Substitutions in a minibinder directed at a Microbacterium cupin

The target was a cupin domain-containing protein from Microbacterium, of which the sequence studied may represent a single domain. The site comprised several β-strands and their adjoining loops, one of them rich in glycine, and offered a mixture of aromatic, aliphatic and charged side chains.

Target sequence: MSDYKITELGPVDEWHALEGGKGMTGKVFVDGLVESRNAGLSINGLAAGHSSPFWHKHARIEEIYVFLGGEGRMALGDDVVDVTAGTTVRVAPDTMMAVHADADSPTDLRFICVRSAPTPLAEVGNDAEISQEPFPWS

Starting binder sequence: MKLLANYRQEDGDSYLDLRLFFEDNGTYVVTAIYFDSNIEPFWGFKYFKTKKDMRKFAEKVLKEN

All structures and binding outcomes described here were computational predictions, and none was measured. The 65-residue binder met the target mainly through its third and fourth strands. Each candidate was made from the best design so far, termed the parent sequence. Below, target residues are always identified as such, and all others belong to the binder.

Next to the starting sequence, R19E/K46H/F57I/V61A was predicted to bind worse. Arg19 had rested against target Gln132, while Phe57 in the helix had covered target Gly23 and Met24, with Lys46 and Val61 at the fringe of that loop. Smaller helix side chains may have supported the loop less well, but the candidate could not be placed reliably.

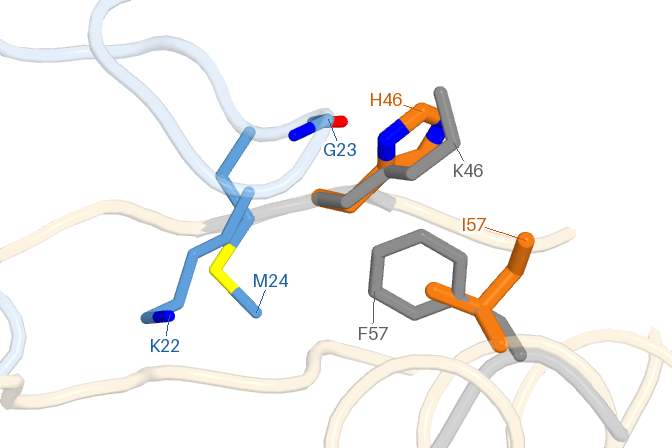
K46H and F57I are overlaid on the parent pose near target Lys22, Gly23 and Met24, with old side chains gray, new ones orange and target residues blue. Here and below, any dashes link polar atoms that lie close in one sampled model; the description keeps to bonds found in a majority of the models.

With N25S, binding was expected to stay level. Asn25, in a loop, had only grazed target His50, and serine made no lasting contact, suggesting a peripheral position. The substitution was not kept.

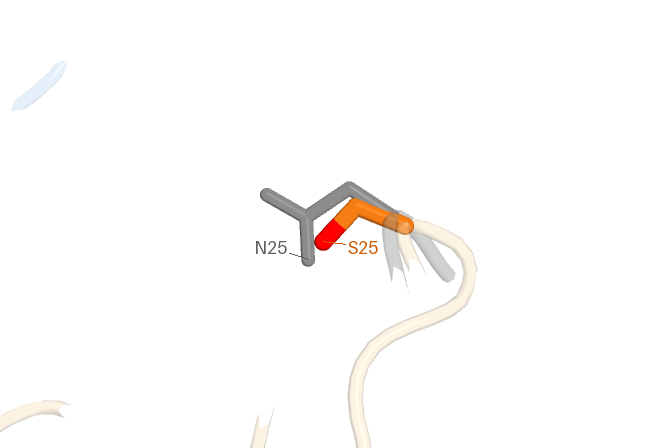
N25S is shown with the old binder overlaid on the new pose.

The binder was next modified through E40V/K46E/Y47E/F57A, and its predicted affinity fell. Valine could not preserve the salt bridge from loop residue Glu40 to target Arg115, and the rings lying against target His50 and Met24 were both removed. No dependable pose emerged, and these losses could not be weighed separately.

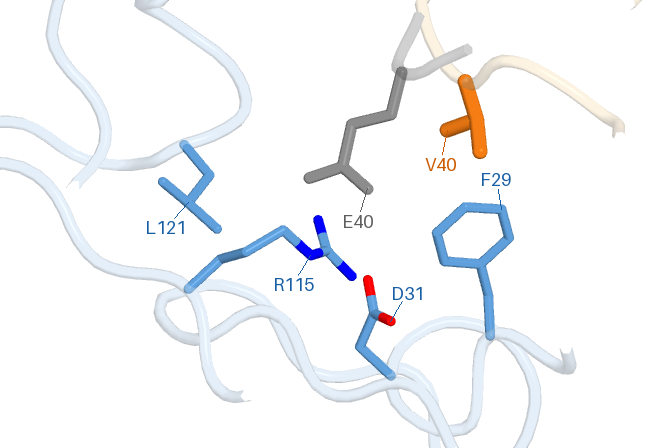
E40V is overlaid on the parent pose near target Phe29, Asp31 and Arg115.

D11K/R19L appeared to leave modelled binding unchanged and was set aside. Position 11 made no stable contact in either form. On the second strand, Leu19 lay against target Phe54 where arginine had met target Gln132, apparently an even exchange.

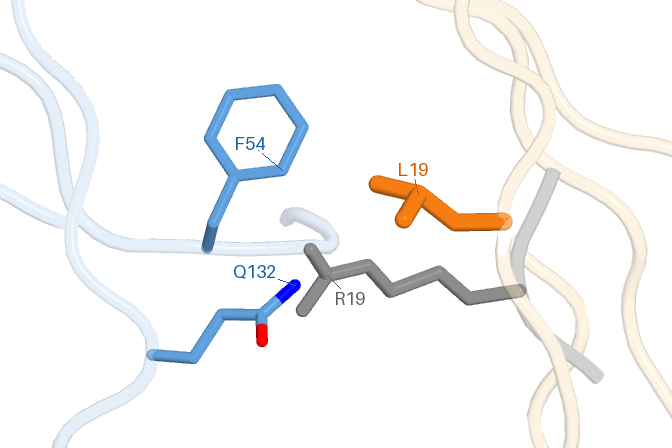
R19L is shown with target Phe54 and Gln132.

Compared with the parent sequence, N65G was predicted to bind about equally well and was not adopted. Glycine gave up the terminal asparagine's hydrogen bond to target Lys22, which probably contributed little, as is common at mobile chain ends.

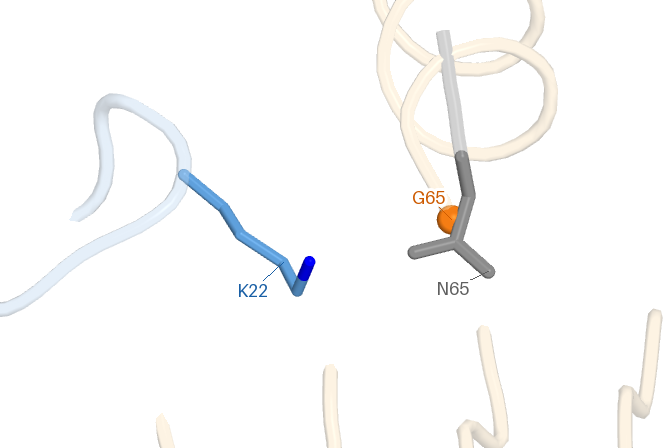
N65G is shown with target Lys22.

Once F42S was introduced, binding was expected to increase greatly, and this candidate became the parent sequence. On the fourth strand, Phe42 had pressed against target Gly20, Gly21 and Phe29, whereas serine kept only the last contact. Tyr34 now reached target Gly21, and Glu40 exchanged its salt bridge with target Arg115 for a hydrogen bond to target His58. The phenyl ring may have fitted poorly beside the glycine-rich loop, whose exposed backbone it could not hydrogen-bond.

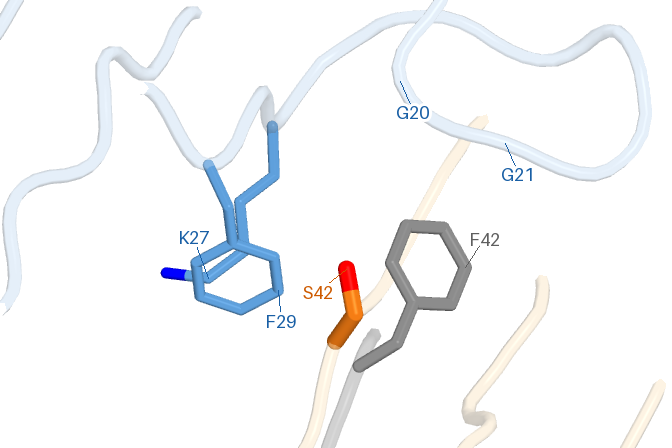
F42S is shown with target Gly20, Gly21, Lys27 and Phe29.

With P41L/W43N/G44Y/F57N, computed affinity fell sharply, and no reliable complex was obtained. Pro41 and Trp43 had together covered a broad, largely hydrophobic surface including target Leu46, Pro53, Phe54 and Ile130. Asparagine would be a poor replacement for the large rings at 43 and 57, and tyrosine may have been crowded where Gly44 approached target Met24 and Thr25.

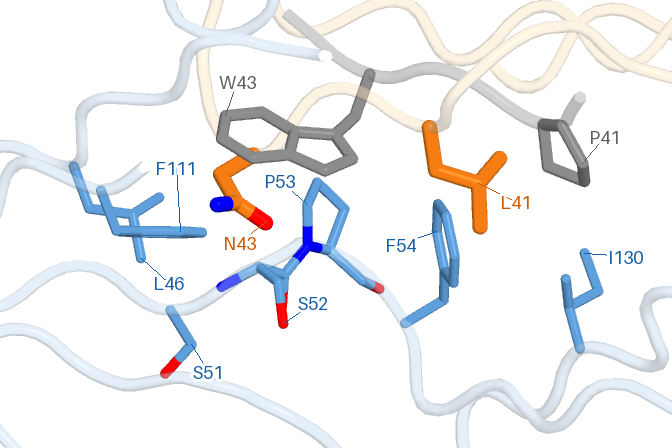
W43N and P41L are overlaid on the parent pose near target Leu46, Pro53, Phe54 and Ile130.

Y47Q appeared to have no effect on predicted binding and was not retained. Glutamine lost the tyrosine's contact with target His50, implying that this fourth-strand contact was dispensable here.

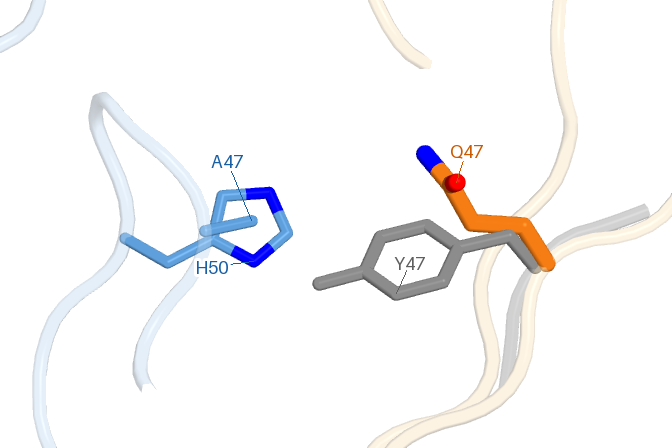
Y47Q is shown with target Ala47 and His50.

Beside the parent sequence, D13E/L16I/R19L/F21E was modelled as binding similarly and was not carried forward. Ile16 met target Lys22 as leucine had, while the other positions had little or no contact before or after, which probably explained the tolerance.

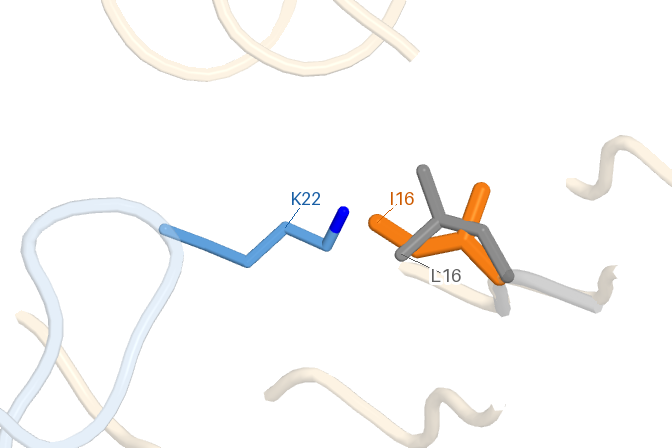
L16I is shown with target Lys22.

After T31L, binding was expected to remain level, and the parent sequence stood. On the third strand, threonine had only brushed target Met24, whereas leucine reached target Pro53. Contacts lost by Ile33, Trp43 and Phe45 may have offset that gain.

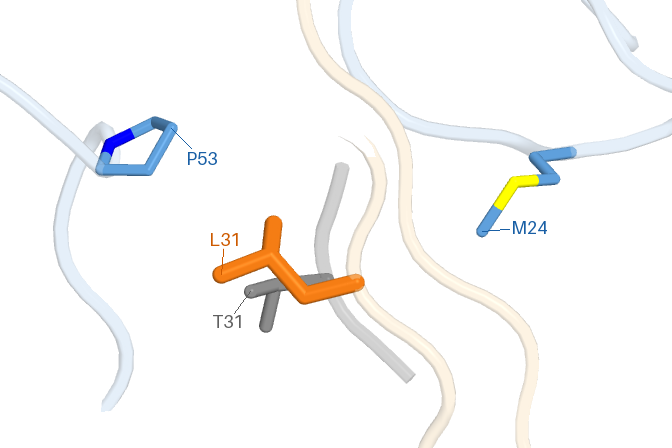
T31L is shown with target Met24 and Pro53.

When the binder was altered by D17Q/R19K/E40L/F45I, its predicted affinity declined. Gln17 and Lys19 both hydrogen-bonded to target Gln132, but Leu40 lost the bond to target His58. Ile45 preserved the backbone bonds to target Thr25 without reproducing the ring's contacts with target Leu46, His50 and Pro53. The added polar contacts seemingly could not repay these central losses.

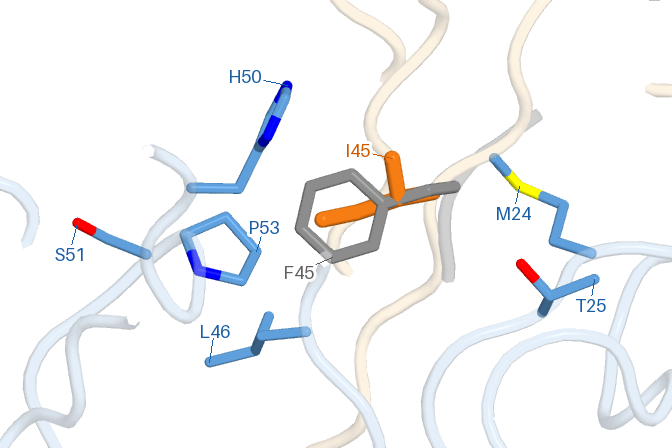
F45I is shown with target Thr25, Leu46, His50 and Pro53.

A32G/Y47F appeared to improve modelled binding, and both substitutions were carried forward. Phe47 kept the contact with target His50 and added target Ala47, a nonpolar neighbour plausibly suited to a ring without a hydroxyl. Gly32 largely relinquished target Met24, against which Leu18 and Tyr34 now settled. Either substitution could have been responsible.

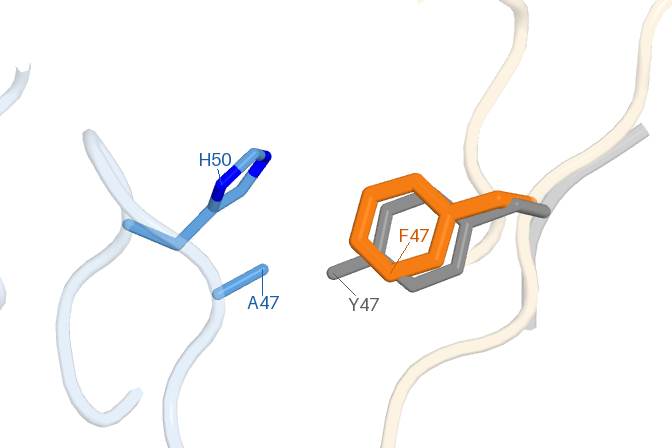
Y47F is shown with target Ala47 and His50.

Relative to this new parent sequence, E40Q/F45L/K46Y/F47T was predicted to bind far worse. It removed the charge that paired with target Lys27 and Arg115, together with both rings flanking target His50, while Lys46 had made only marginal contact. The combined losses were a likely cause, although the candidate's placement remained uncertain.

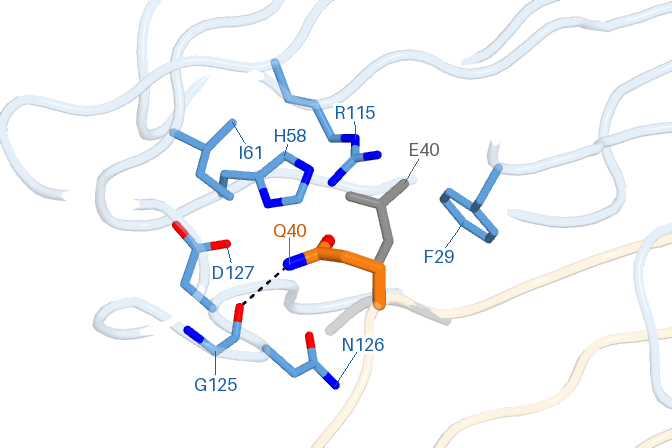
E40Q is overlaid on the parent pose near target Phe29, His58 and Arg115.

With N6D/F35Y/I39E/S42W, binding was expected to increase, and all four substitutions entered the parent sequence. Position 6 stayed out of contact, while Tyr35 and the Glu39 backbone formed hydrogen bonds to target Asn126. Where serine had met only target Phe29, Trp42 also spread across the glycine-rich loop and hydrogen-bonded to the backbone of target Gly20 and Lys27. Unlike a phenyl ring, an indole can donate a hydrogen bond, which may explain why its bulk was accommodated, though its contribution was not isolated.

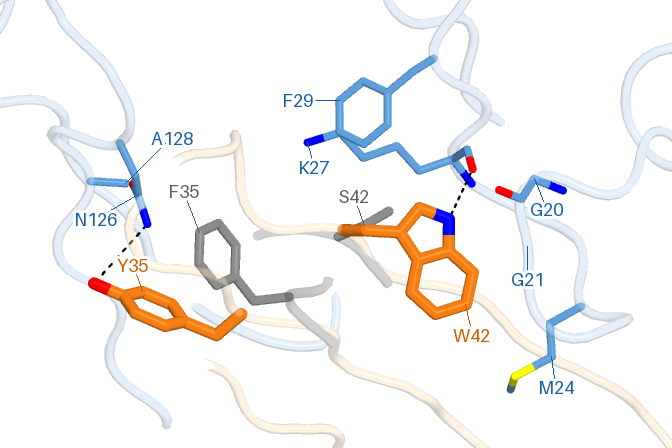
S42W and F35Y are shown with target Gly20, Lys27, Phe29 and Asn126.

The binder was then modified through D17Q/W42S, and its computed affinity held steady, leaving the parent sequence in place. Ser42 again touched only target Phe29, while Gln17 gained a hydrogen bond to target Gln132 and Tyr34 one to target Gly21. Either these compensated, or tryptophan contributed less than its extensive contacts suggested.

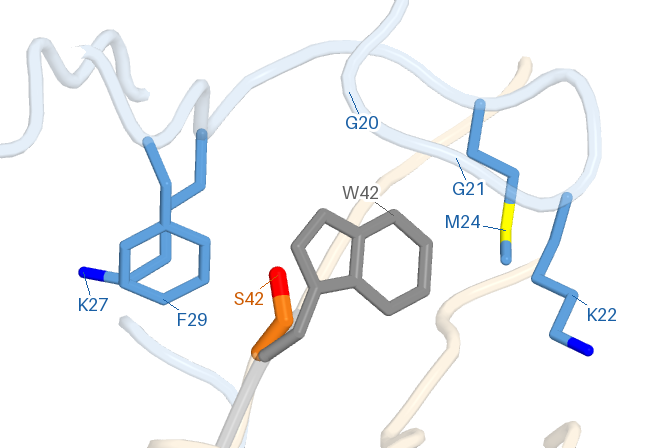
W42S is shown with target Gly20, Met24, Lys27 and Phe29.

D36Q/N38L/F47H/N65E appeared to impair predicted binding. Loop positions 36 and 39 lost their backbone bonds to target Asn126, and Leu38 remained marginal. His47 kept target His50 but not target Ala47, and Glu65 lost the bond to target Lys22. Because positions 47 and 65 had earlier shed contacts harmlessly, disturbance of the binder loop was a plausible, unproven cause.

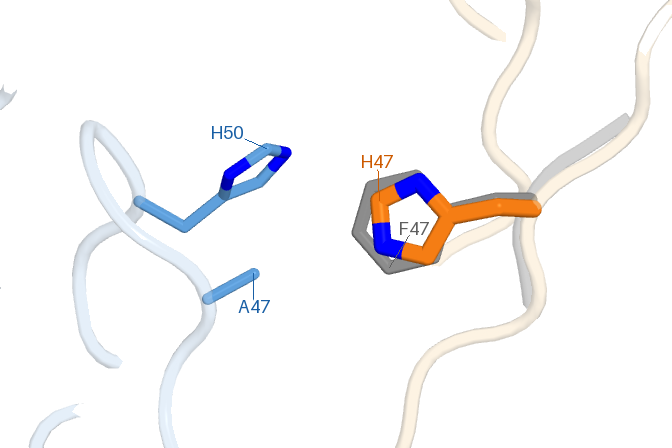
F47H is shown with target Ala47 and His50.

Against the parent sequence, S37P/W42D was predicted to bind less well. Pro37, like serine, scarcely reached target Asn126, and Asp42 retained only target Phe29. Since Ser42 had managed with that same contact, lost packing alone was an unlikely explanation. The cost of partly burying a carboxylate, or proline's constraint on the loop, may have mattered.

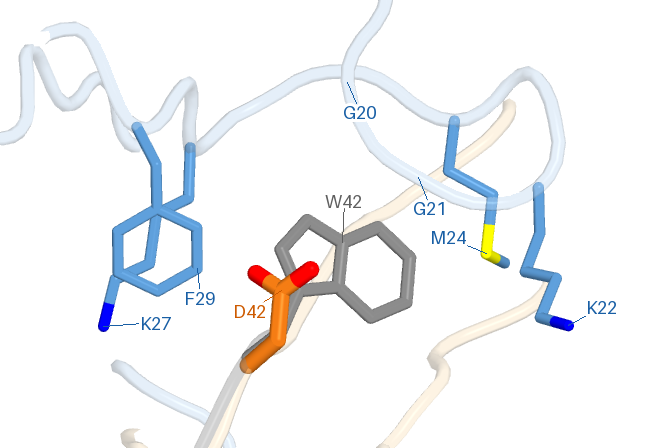
W42D is shown with target Gly20, Gly21, Lys27 and Phe29.

Once E23L/E40K was introduced, binding was expected to decrease steeply. Leu23 lost the second strand's hydrogen bond to target His50. Lys40 found a salt bridge with target Asp31, but forfeited the bonds to target Lys27 and His58 and brought positive charge near target Arg115. Charge reversal was probably costly, although it was not tested alone.

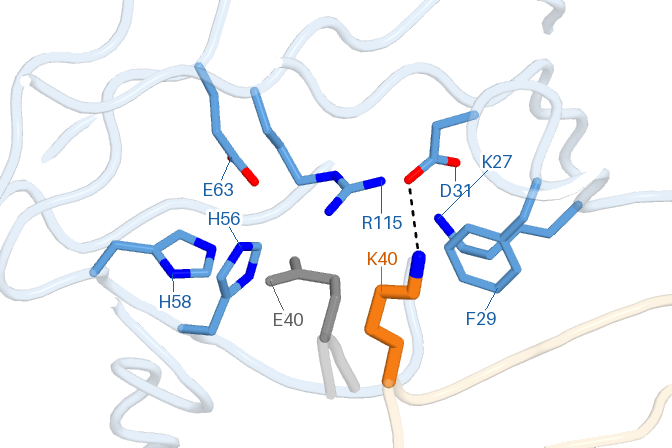
E40K is shown with target Lys27, Asp31, His58 and Arg115.

Through T31Y/S37Q/P41D/F47M, the binder's modelled affinity fell. Tyr31 gained contacts with target His50 and Ser51, and Gln37 remained peripheral. Asp41 formed a salt bridge with target Lys27 but lost proline's contacts with target Ala128 and Ile130, while Met47 disengaged from target Ala47 and His50. The lost packing may have outweighed the new polar bonds.

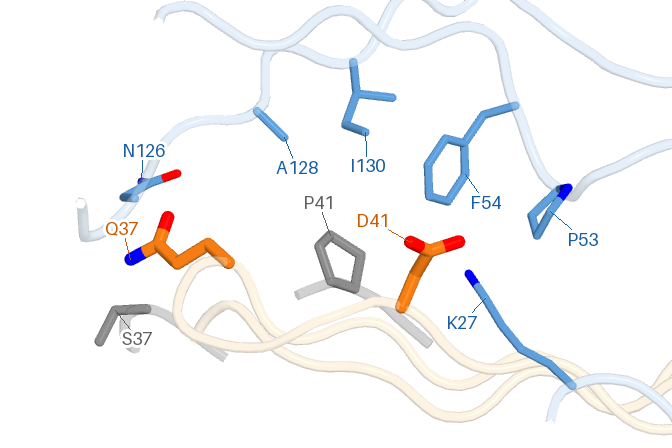
P41D and S37Q are shown with target Lys27, Phe54, Asn126 and Ile130.

The best design overall was thus the N6D/F35Y/I39E/S42W candidate, which differed from the start by N6D/A32G/F35Y/I39E/F42W/Y47F. It was predicted to bind far better than the starting sequence, with a confidently modelled interface.

Final binder sequence: MKLLADYRQEDGDSYLDLRLFFEDNGTYVVTGIYYDSNEEPWWGFKFFKTKKDMRKFAEKVLKEN

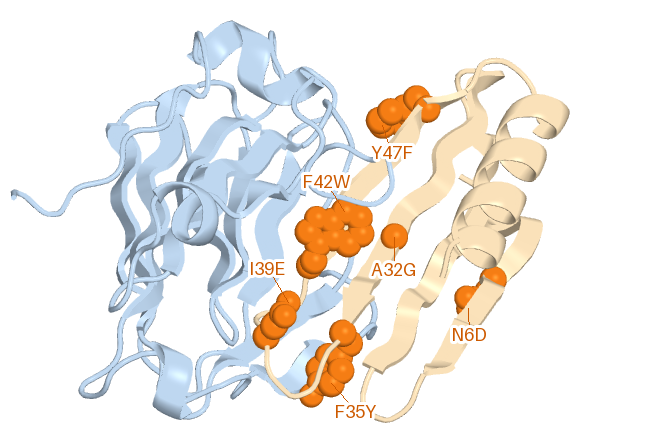
The final complex is shown with the target pale blue, the binder pale orange and side chains differing from the start as orange spheres.

Taken together, the predictions favored an interface carried by the binder's fourth strand and the preceding loop. They favored an acidic residue at 40 near target Lys27, His58 and Arg115, proline at 41 and tryptophan at 43 over target Phe54, and an aromatic ring at 45, whose backbone paired with target Thr25. Phe57 against target Met24 completed this core, although the evidence for each of these positions came from combined substitutions. Position 42 beside the glycine-rich loop accepted serine or tryptophan, and serine was strongly preferred to phenylalanine. Phe47 with Gly32, and hydrogen bonds to target Asn126, accompanied further gains, whereas single substitutions at 25, 31 and 65 mattered little. The predictions disfavored candidates that neutralized or reversed the charge at 40, placed aspartate at 41 or 42, or removed the rings at 43, 45 or 57, even when new contacts formed elsewhere.